Client: My target is an AsnC family transcriptional regulator from Actinomycetes.

Target sequence: MQARMSRWDEQKVLAPVDRCVAPRDLGYPLQAFVTAVVDQHRLEEVIDHLRDIAEVTEVVGISGAADLHIGVVAVDADDLYRVAGLILAVPGIERTTVSVAMRDAIPYRTRPLLERIAGEAG

Starting minibinder: SMKLDELYSIFQKLASYTSFDMERLLEFGKGTAEDYRQGKDRKKAVQRLNILAEILYNLVNEEYREEAEKLYERAQKIIEELANQ

Predicted complex (target, then binder):
Amino acid sequence: MQARMSRWDEQKVLAPVDRCVAPRDLGYPLQAFVTAVVDQHRLEEVIDHLRDIAEVTEVVGISGAADLHIGVVAVDADDLYRVAGLILAVPGIERTTVSVAMRDAIPYRTRPLLERIAGEAG
Amino acid sequence: SMKLDELYSIFQKLASYTSFDMERLLEFGKGTAEDYRQGKDRKKAVQRLNILAEILYNLVNEEYREEAEKLYERAQKIIEELANQ
């Protein structure tokens, strides 16, 4: 019998495991994106506060009119309002814009690039 | 003010275009409008009204999208005016 030798339990599987689990399968079917304008002198403080919000799935610094792109998941509309309010309340966030993801048209993936690189190497 | 009453009416109409139970969100809107009227942290109240408008609009069923867009544009104008008072 050939067991998965790299797996002691699910928490010790390599970091990519959480990218393999869709939020809706954890009971979080709503996805939203919050863009935020922040006080630049407090940017690290803001990021540290956002790290403590479990429903925040990613934070990316962006260029343009806003400073942060914040991925958010929620159970329902009430939950989304709660999470958006938590983000807005973070000291250093000056304003936010919320957009709800209506469809995950192309989920995160790198397979086409891997296939390209493998073909070029062959 | 009459603009807050109009905004709440827009929230109710947008909520009617969704498949979600929006009763609690609408109650939050009422409370936030009252905070604004009392002068209780008006900047925060306006920001919360804006979040509510965004969520309601983004959850509207596709068949109502055109009508909802007109309502949302009016809501955004009202919110901007409240922010500038």
């Amino acid at each position: 019998m050939q067991a998965r030798m790299s797996r002691w339990d699910e928490q010790k599987v390599l970091a990519p495991v959480d990218r393999c689990v869709a939020p809706r399968d954890l009971g979080y079917p709503l996805q939203a994106f919050v863009t935020a304008v922040v006080d630049q002198h407090r940017l690290e403080e803001v990021i540290d506060h956002l790290r403590d919000i479990a429903e925040v799935t990613e934070v990316v610094g962006i260029s343009g009119a806003a400073d942060l792109h914040i991925g958010v998941v929620a159970v329902d509309a009430d939950d989304l309002y709660r999470v958006a309010g938590l983000i807005l309340a973070v000291p250093g966030i000056e304003r936010t814009t919320v957009s709800v993801a209506m469809r995950d048209a192309i989920p995160y993936r790198t397979r086409p690039l891997l296939e390209r690189i493998a073909g070029e190497a062959g | 003010s009459m603009k807050l009453d109009e905004l709440y009416s827009i929230f109710q109409k947008l909520a009617s275009y969704t498949s979600f139970d929006m009763e609690r969100l609408l109650e939050f809107g009422k409370g936030t409008a009252e905070d604004y009227r009392q002068g209780k942290d008006r900047k925060k109240a306006v920001q919360r009204l804006n979040i509510l408008a965004e969520i309601l609009y983004n959850l509207v069923n596709e068949e109502y999208r055109e009508e909802a867009e007109k309502l949302y544009e009016r809501a955004q104008k009202i919110i901007e005016e409240l922010a500038n008072q």

Consultant: All structures and binding effects discussed here are computed predictions, not laboratory measurements.

Client: Real talk, is F20V with E54L bad news for binding?

Consultant: Yes, predicted binding suffers badly, so the starting design remains the current lead. There, binder Phe20 only grazes target Leu30 and Ala77 from a loop. Binder Glu54, in helix 3, lies against target strand residues Thr97 and Val98 and hydrogen-bonds to the Val98 backbone. The mutant has no reliable placement. Leucine's side chain cannot make that bond, a plausible cause, though both substitutions may matter.

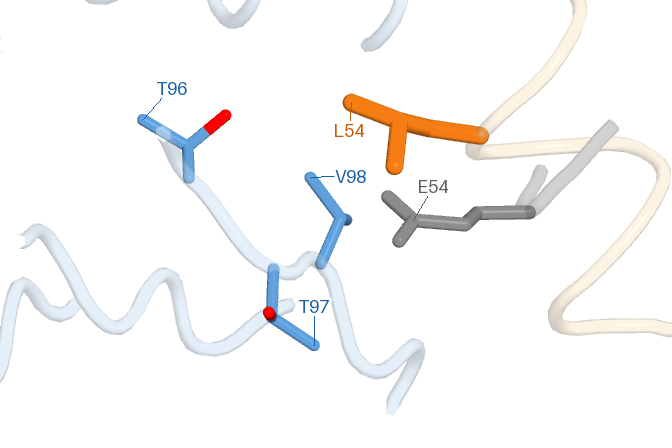
E54L beside target Thr96, Thr97 and Val98, with the old side chain gray, the new one orange and target residues blue. In every panel, a dashed line is a polar contact in that particular model; some don't hold up in repeat predictions, and the text doesn't count them.

Client: Does F28R make this a better binder?

Consultant: Yes, a far better one by prediction. In binder helix 2, Phe28 rests against target Tyr81. Arginine keeps that contact and adds a salt bridge to target Asp78, probably because it combines a long stem for packing with a positive tip. Elsewhere, binder Thr32 gains a hydrogen bond to target Tyr81 and binder Leu59 reaches target Val100, while binder Leu25 leaves target Ala77. This becomes the current lead.

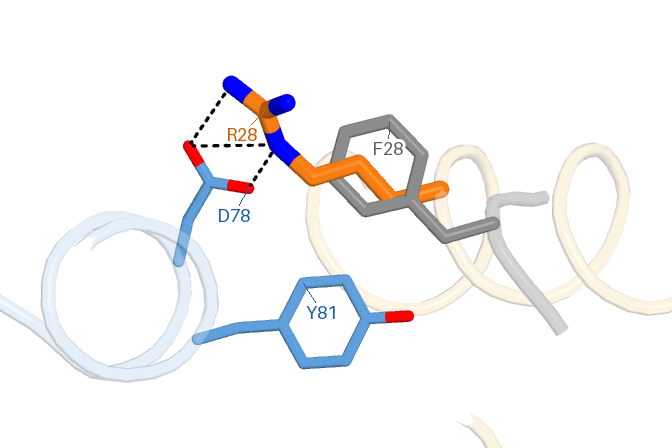
F28R with target Asp78 and Tyr81.

Client: Is F20R with L52V something I'd regret ordering, binding-wise?

Consultant: No, it improves modelled binding, and both substitutions carry forward. Binder position 20 goes from no steady contact to brushing target Leu30. In helix 3, the smaller Val52 meets target Tyr81 as leucine does. Binder Ile55 gains target Ala77, while binder Leu25 and Arg28 lose packing against target Asp78. These small shifts don't clearly explain the gain.

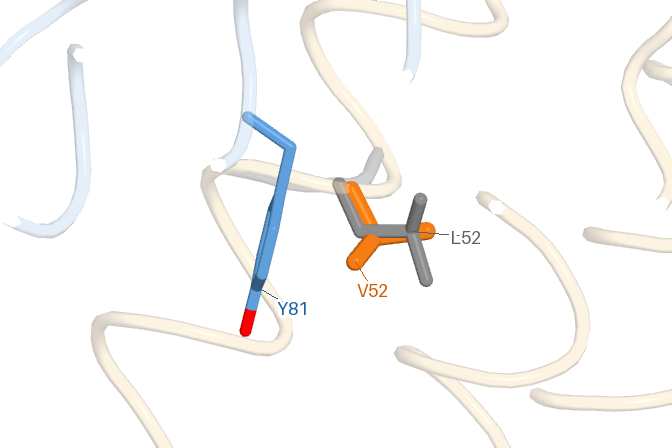
L52V next to target Tyr81.

Client: Does the R24Y and L25K mutant represent an improvement in binding?

Consultant: No, a large predicted regression. In helix 2 of the current lead, Arg24 forms a salt bridge with target Asp78, and Leu25 lies against target Tyr81. The mutant cannot be placed with confidence. Removing the charge pair could hurt, as could putting a charge into a hydrophobic contact.

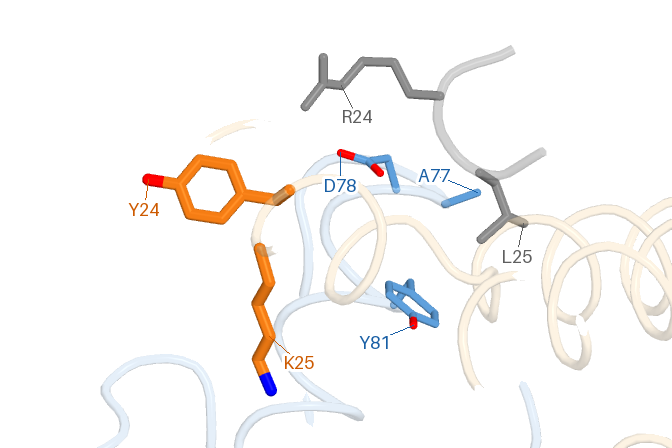
R24Y and L25K laid onto the earlier design's pose, near target Ala77, Asp78 and Tyr81.

Client: Could you say whether E54I is a favourable change for binding?

Consultant: No, it is computed to be strongly unfavourable. Binder Ile54 still touches target Val98, but loses glutamate's hydrogen bond to that backbone and its contact with target Thr97. Binder Asn58 also loses its bond to the target Val100 backbone, and binder Ile51 leaves target Leu88. Some new packing elsewhere doesn't compensate. This lone substitution suggests that the strand needs a polar partner here.

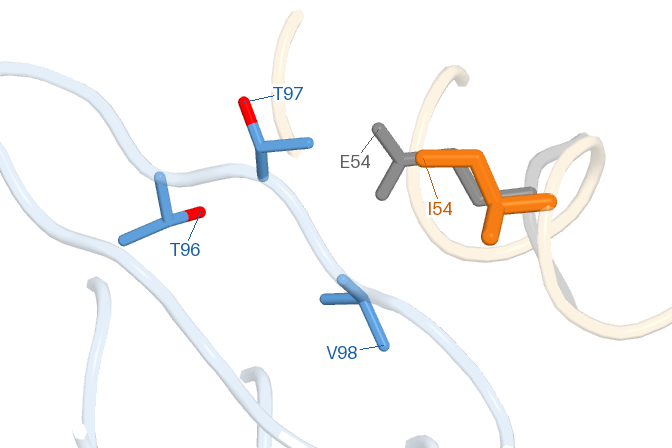
E54I alongside target Thr96, Thr97 and Val98.

Client: Is R28K with I55Y bad news for binding?

Consultant: Yes, expected binding drops sharply, and no dependable pose emerges. In the current lead, helix 3 residue Ile55 nestles among target Ala77, Leu80 and Tyr81, where tyrosine may be too bulky. Lysine retains the charge that binder Arg28 offers target Asp78, so crowding seems the likelier cause, but the two are not separated.

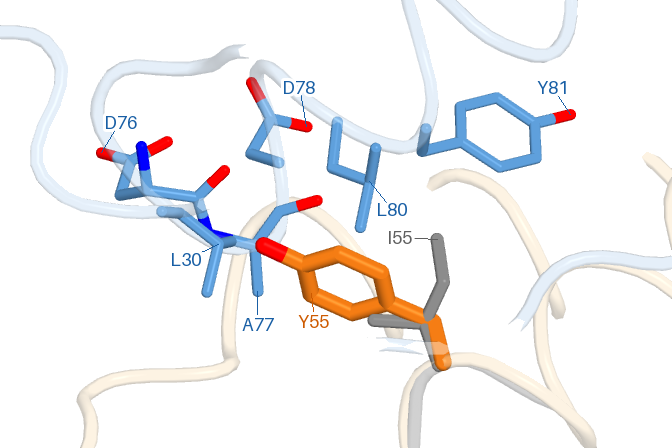
I55Y superimposed on the earlier design's pose, with target residues including Ala77, Leu80 and Tyr81.

Client: Does L25F make this a better binder?

Consultant: No, a far worse one in the prediction. Binder Phe25 keeps leucine's contact with target Tyr81 and adds target Ala77, while binder Arg28 gains packing against target Asp78. However, binder Ile55 loses its contact with that same Ala77. The ring may compete for space, though the contacts don't fully explain so large a drop.

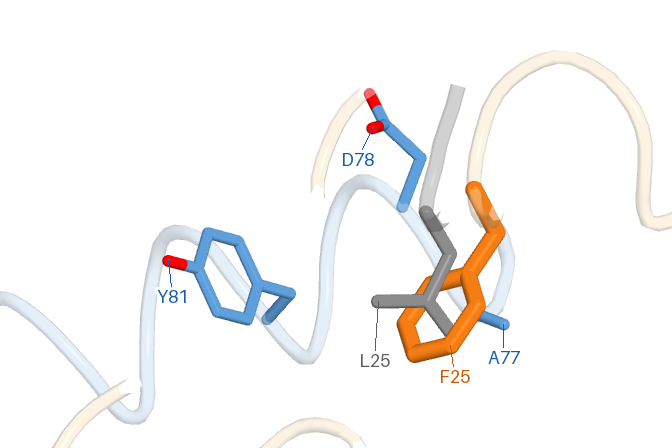
L25F near target Ala77, Asp78 and Tyr81.

Client: Would I regret ordering L25E with R28V?

Consultant: Probably; predicted binding gets much worse. Binder Glu25 only skims target Ala77 and Tyr81, and binder Val28 keeps the tyrosine contact without the salt bridge to target Asp78. The binder shifts, gaining backbone hydrogen bonds to target Ala84 and Glu94 but losing contacts made by its own Met22, Arg24 and Thr32. Adding negative charge and removing positive charge probably suits the nearby aspartate poorly.

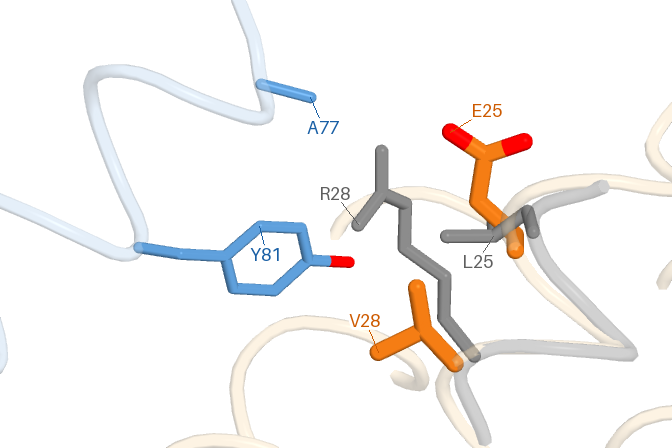
L25E and R28V by target Ala77 and Tyr81, with the old binder laid onto the new pose.

Client: Does the T32D and L59M mutant represent an improvement?

Consultant: Yes, a predicted improvement in binding, making it the current lead. In binder helix 2, Asp32 preserves threonine's hydrogen bond to target Tyr81. In helix 3, Met59 keeps leucine's contact with target Val100 and trades target Ala77 for Leu30. A carboxylate may accept the bond more strongly, or flexible methionine may fit better; neither can take sole credit.

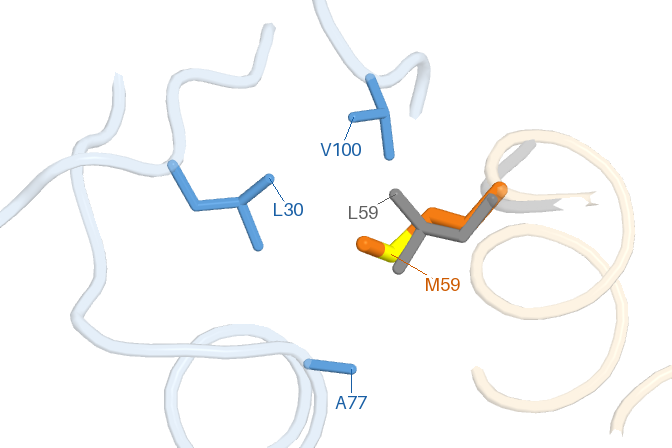
L59M among target Leu30, Ala77 and Val100.

Client: Could you say whether R24K with M59L is favourable?

Consultant: It is about neutral for modelled binding, so the current lead stays. Binder Lys24 still touches target Asp78 but lacks arginine's salt bridge. Binder Leu59 only brushes target Leu30, Ala77 and Val100, a looser fit than methionine's. Apparently neither that bridge nor the methionine is essential.

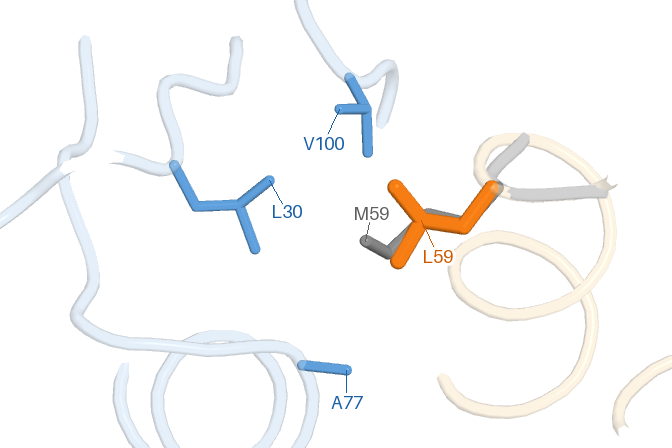
M59L with target Leu30, Ala77 and Val100.

Client: Real talk, is R28I with E54N bad news?

Consultant: Yes, predicted binding suffers. Binder Ile28 stays against target Tyr81 but cannot pair with target Asp78. Binder Asn54 keeps the backbone bond to target Val98 while losing Thr97, and binder Asn50 gains a bond to the target Thr96 backbone. The missing salt bridge is a reasonable suspect, although E54N may contribute.

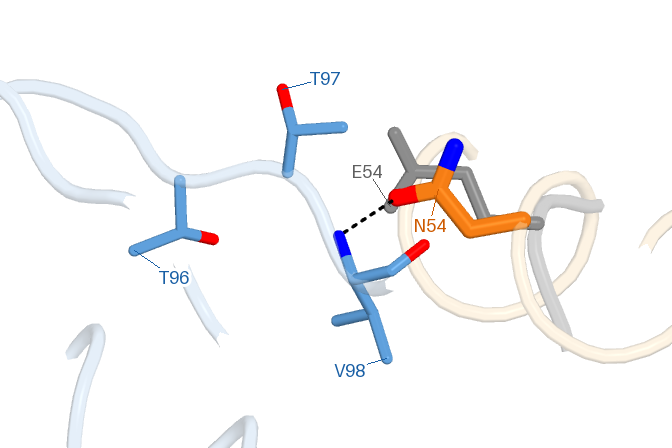
E54N beside target Thr96, Thr97 and Val98.

Client: Do R28V and I55F make this a better binder?

Consultant: No, it is predicted to be far worse, with no trustworthy placement on the target. Valine cannot reproduce binder Arg28's salt bridge to target Asp78. Phenylalanine puts a rigid ring where binder Ile55 fits against target Ala77, Leu80 and Tyr81. Crowding would agree with the tyrosine mutant, but both also change binder position 28.

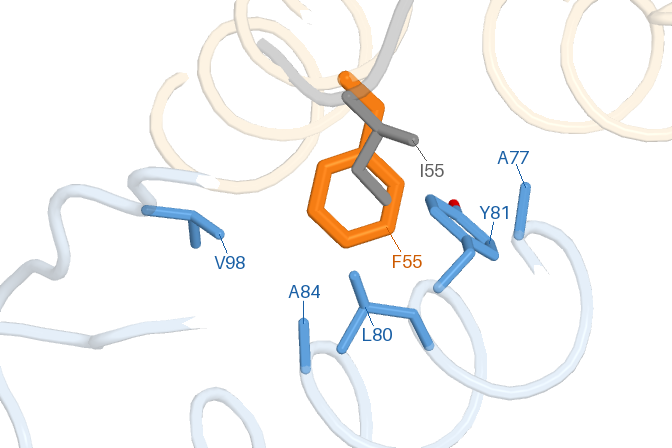
I55F amid target Ala77, Leu80, Tyr81, Ala84 and Val98.

Client: Is K43H with I51T something I'd regret ordering?

Consultant: Probably; computed binding gets worse. Both sit in binder helix 3. Position 43 hardly reaches target Glu94 with either side chain. Binder Ile51, however, covers target Tyr81, Ala84 and Leu88, whereas threonine only grazes target Tyr81, Ala84 and Val98. A smaller, polar residue likely serves this hydrophobic patch poorly, even though binder Gln47 picks up target Arg95.

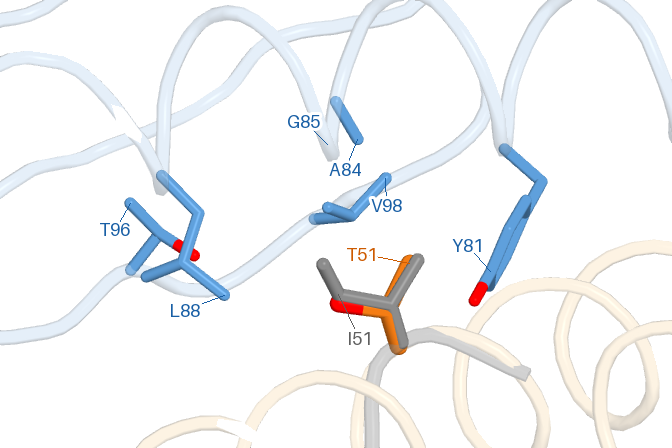
I51T with target residues including Tyr81, Ala84, Leu88 and Val98.

Client: Does S19P represent an improvement in binding?

Consultant: No; predicted binding is about the same. Neither serine nor proline at this binder loop position makes a lasting target contact, and the loop seems to tolerate proline's rigidity. The current lead keeps serine.

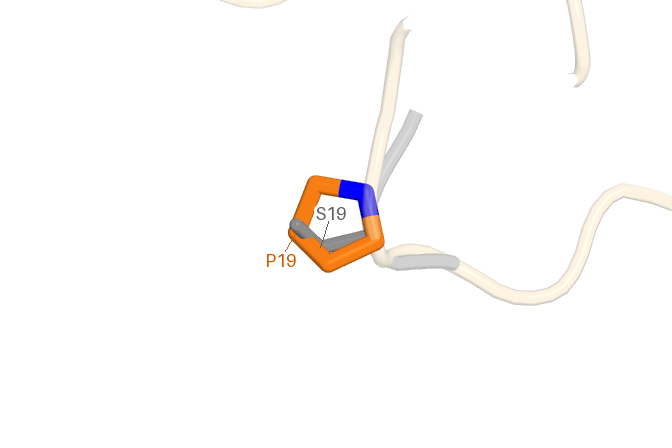
S19P, with no target residue close enough to be drawn.

Client: Could you say whether E54D is a favourable change?

Consultant: It is roughly neutral in the prediction, and isn't carried forward. The shorter binder Asp54 loses target Thr97 but still touches target Val98 and bonds to its backbone, as binder Asn58 now does too. Set beside E54I, this suggests that hydrogen bonding matters more here than side-chain length.

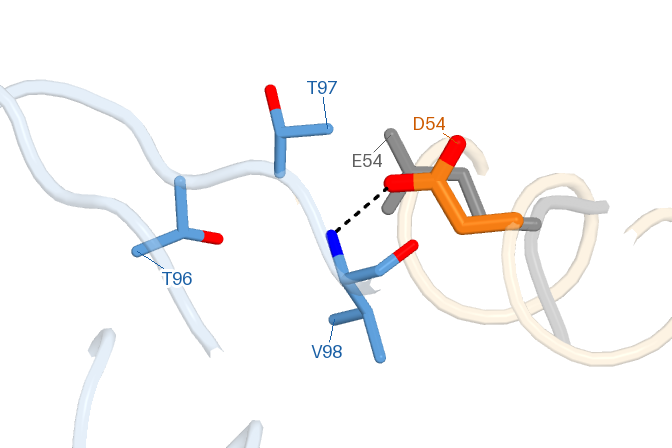
E54D next to target Thr96, Thr97 and Val98.

Client: Is L25W with K44E bad news for binding?

Consultant: Yes, modelled binding suffers severely, and the pose is uncertain. In the current lead, Leu25 rests on target Tyr81, and Lys44 in helix 3 hydrogen-bonds to the target Leu88 backbone. Tryptophan may be too large, in keeping with L25F, while glutamate cannot donate lysine's bond. Either could account for the loss.

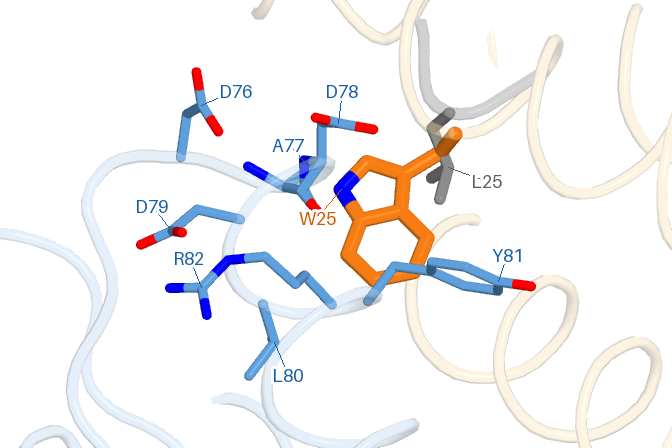
L25W overlaid on the earlier design's pose, with target Asp76 through Arg82.

Client: Does I55S make this a better binder?

Consultant: No, a far worse one by prediction. Binder Ile55 contacts target Ala77, Leu80 and Tyr81, whereas serine scarcely reaches Leu80. Binder Asn58 also loses its bond to the target Val100 backbone. Hydrophobic bulk here probably both covers the target helix and steadies the binder against the strand.

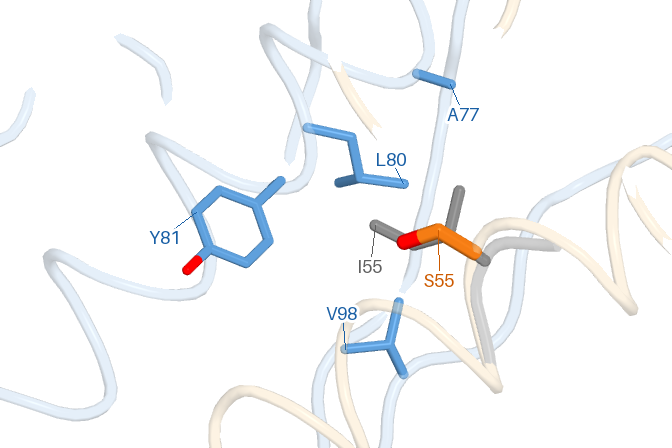
I55S near target Ala77, Leu80, Tyr81 and Val98.

Client: Which design comes out best overall?

Consultant: The one carrying F20R, F28R, T32D, L52V and L59M. It is predicted to bind far better than the start, with a confidently modelled interface.

Its sequence: SMKLDELYSIFQKLASYTSRDMERLLERGKGDAEDYRQGKDRKKAVQRLNIVAEILYNMVNEEYREEAEKLYERAQKIIEELANQ

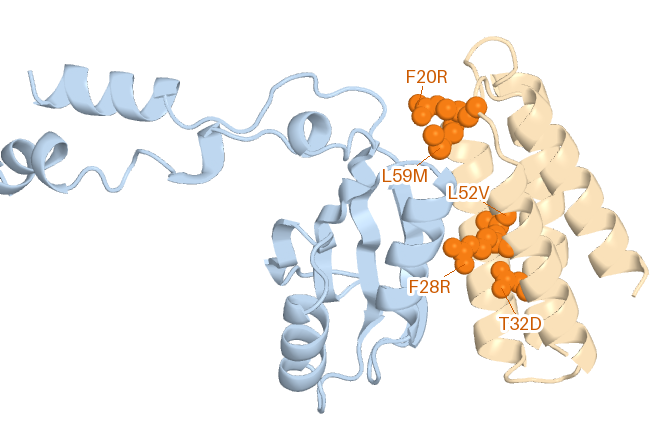
The whole final complex, with the target pale blue, the binder pale orange and side chains that differ from the start as orange spheres.

Client: What does this target want from a binder?

Consultant: The predictions favour medium-sized aliphatic side chains at binder positions 25, 51 and 55, covering the target helix at Ala77, Leu80, Tyr81, Ala84 and Leu88. Beside them, binder Arg28 is the clearest single gain, lying against target Tyr81 while pairing with target Asp78. Binder Val52 and Asp32 also meet that tyrosine, through packing and a hydrogen bond respectively. Binder Arg24 adds a salt bridge that appears more dispensable.

Along the target strand, they favour backbone hydrogen bonds: glutamate or aspartate at binder position 54 for target Val98, and binder Asn58 for target Val100, with binder Met59 packing nearby.

They argue against a hydrophobic residue at binder position 54, an aromatic ring at 25 and a small polar residue at 55. Charges at 25, rings at 55, threonine at 51, glutamate at 44 and aliphatic residues at 28 also look risky, though that evidence comes only from paired substitutions.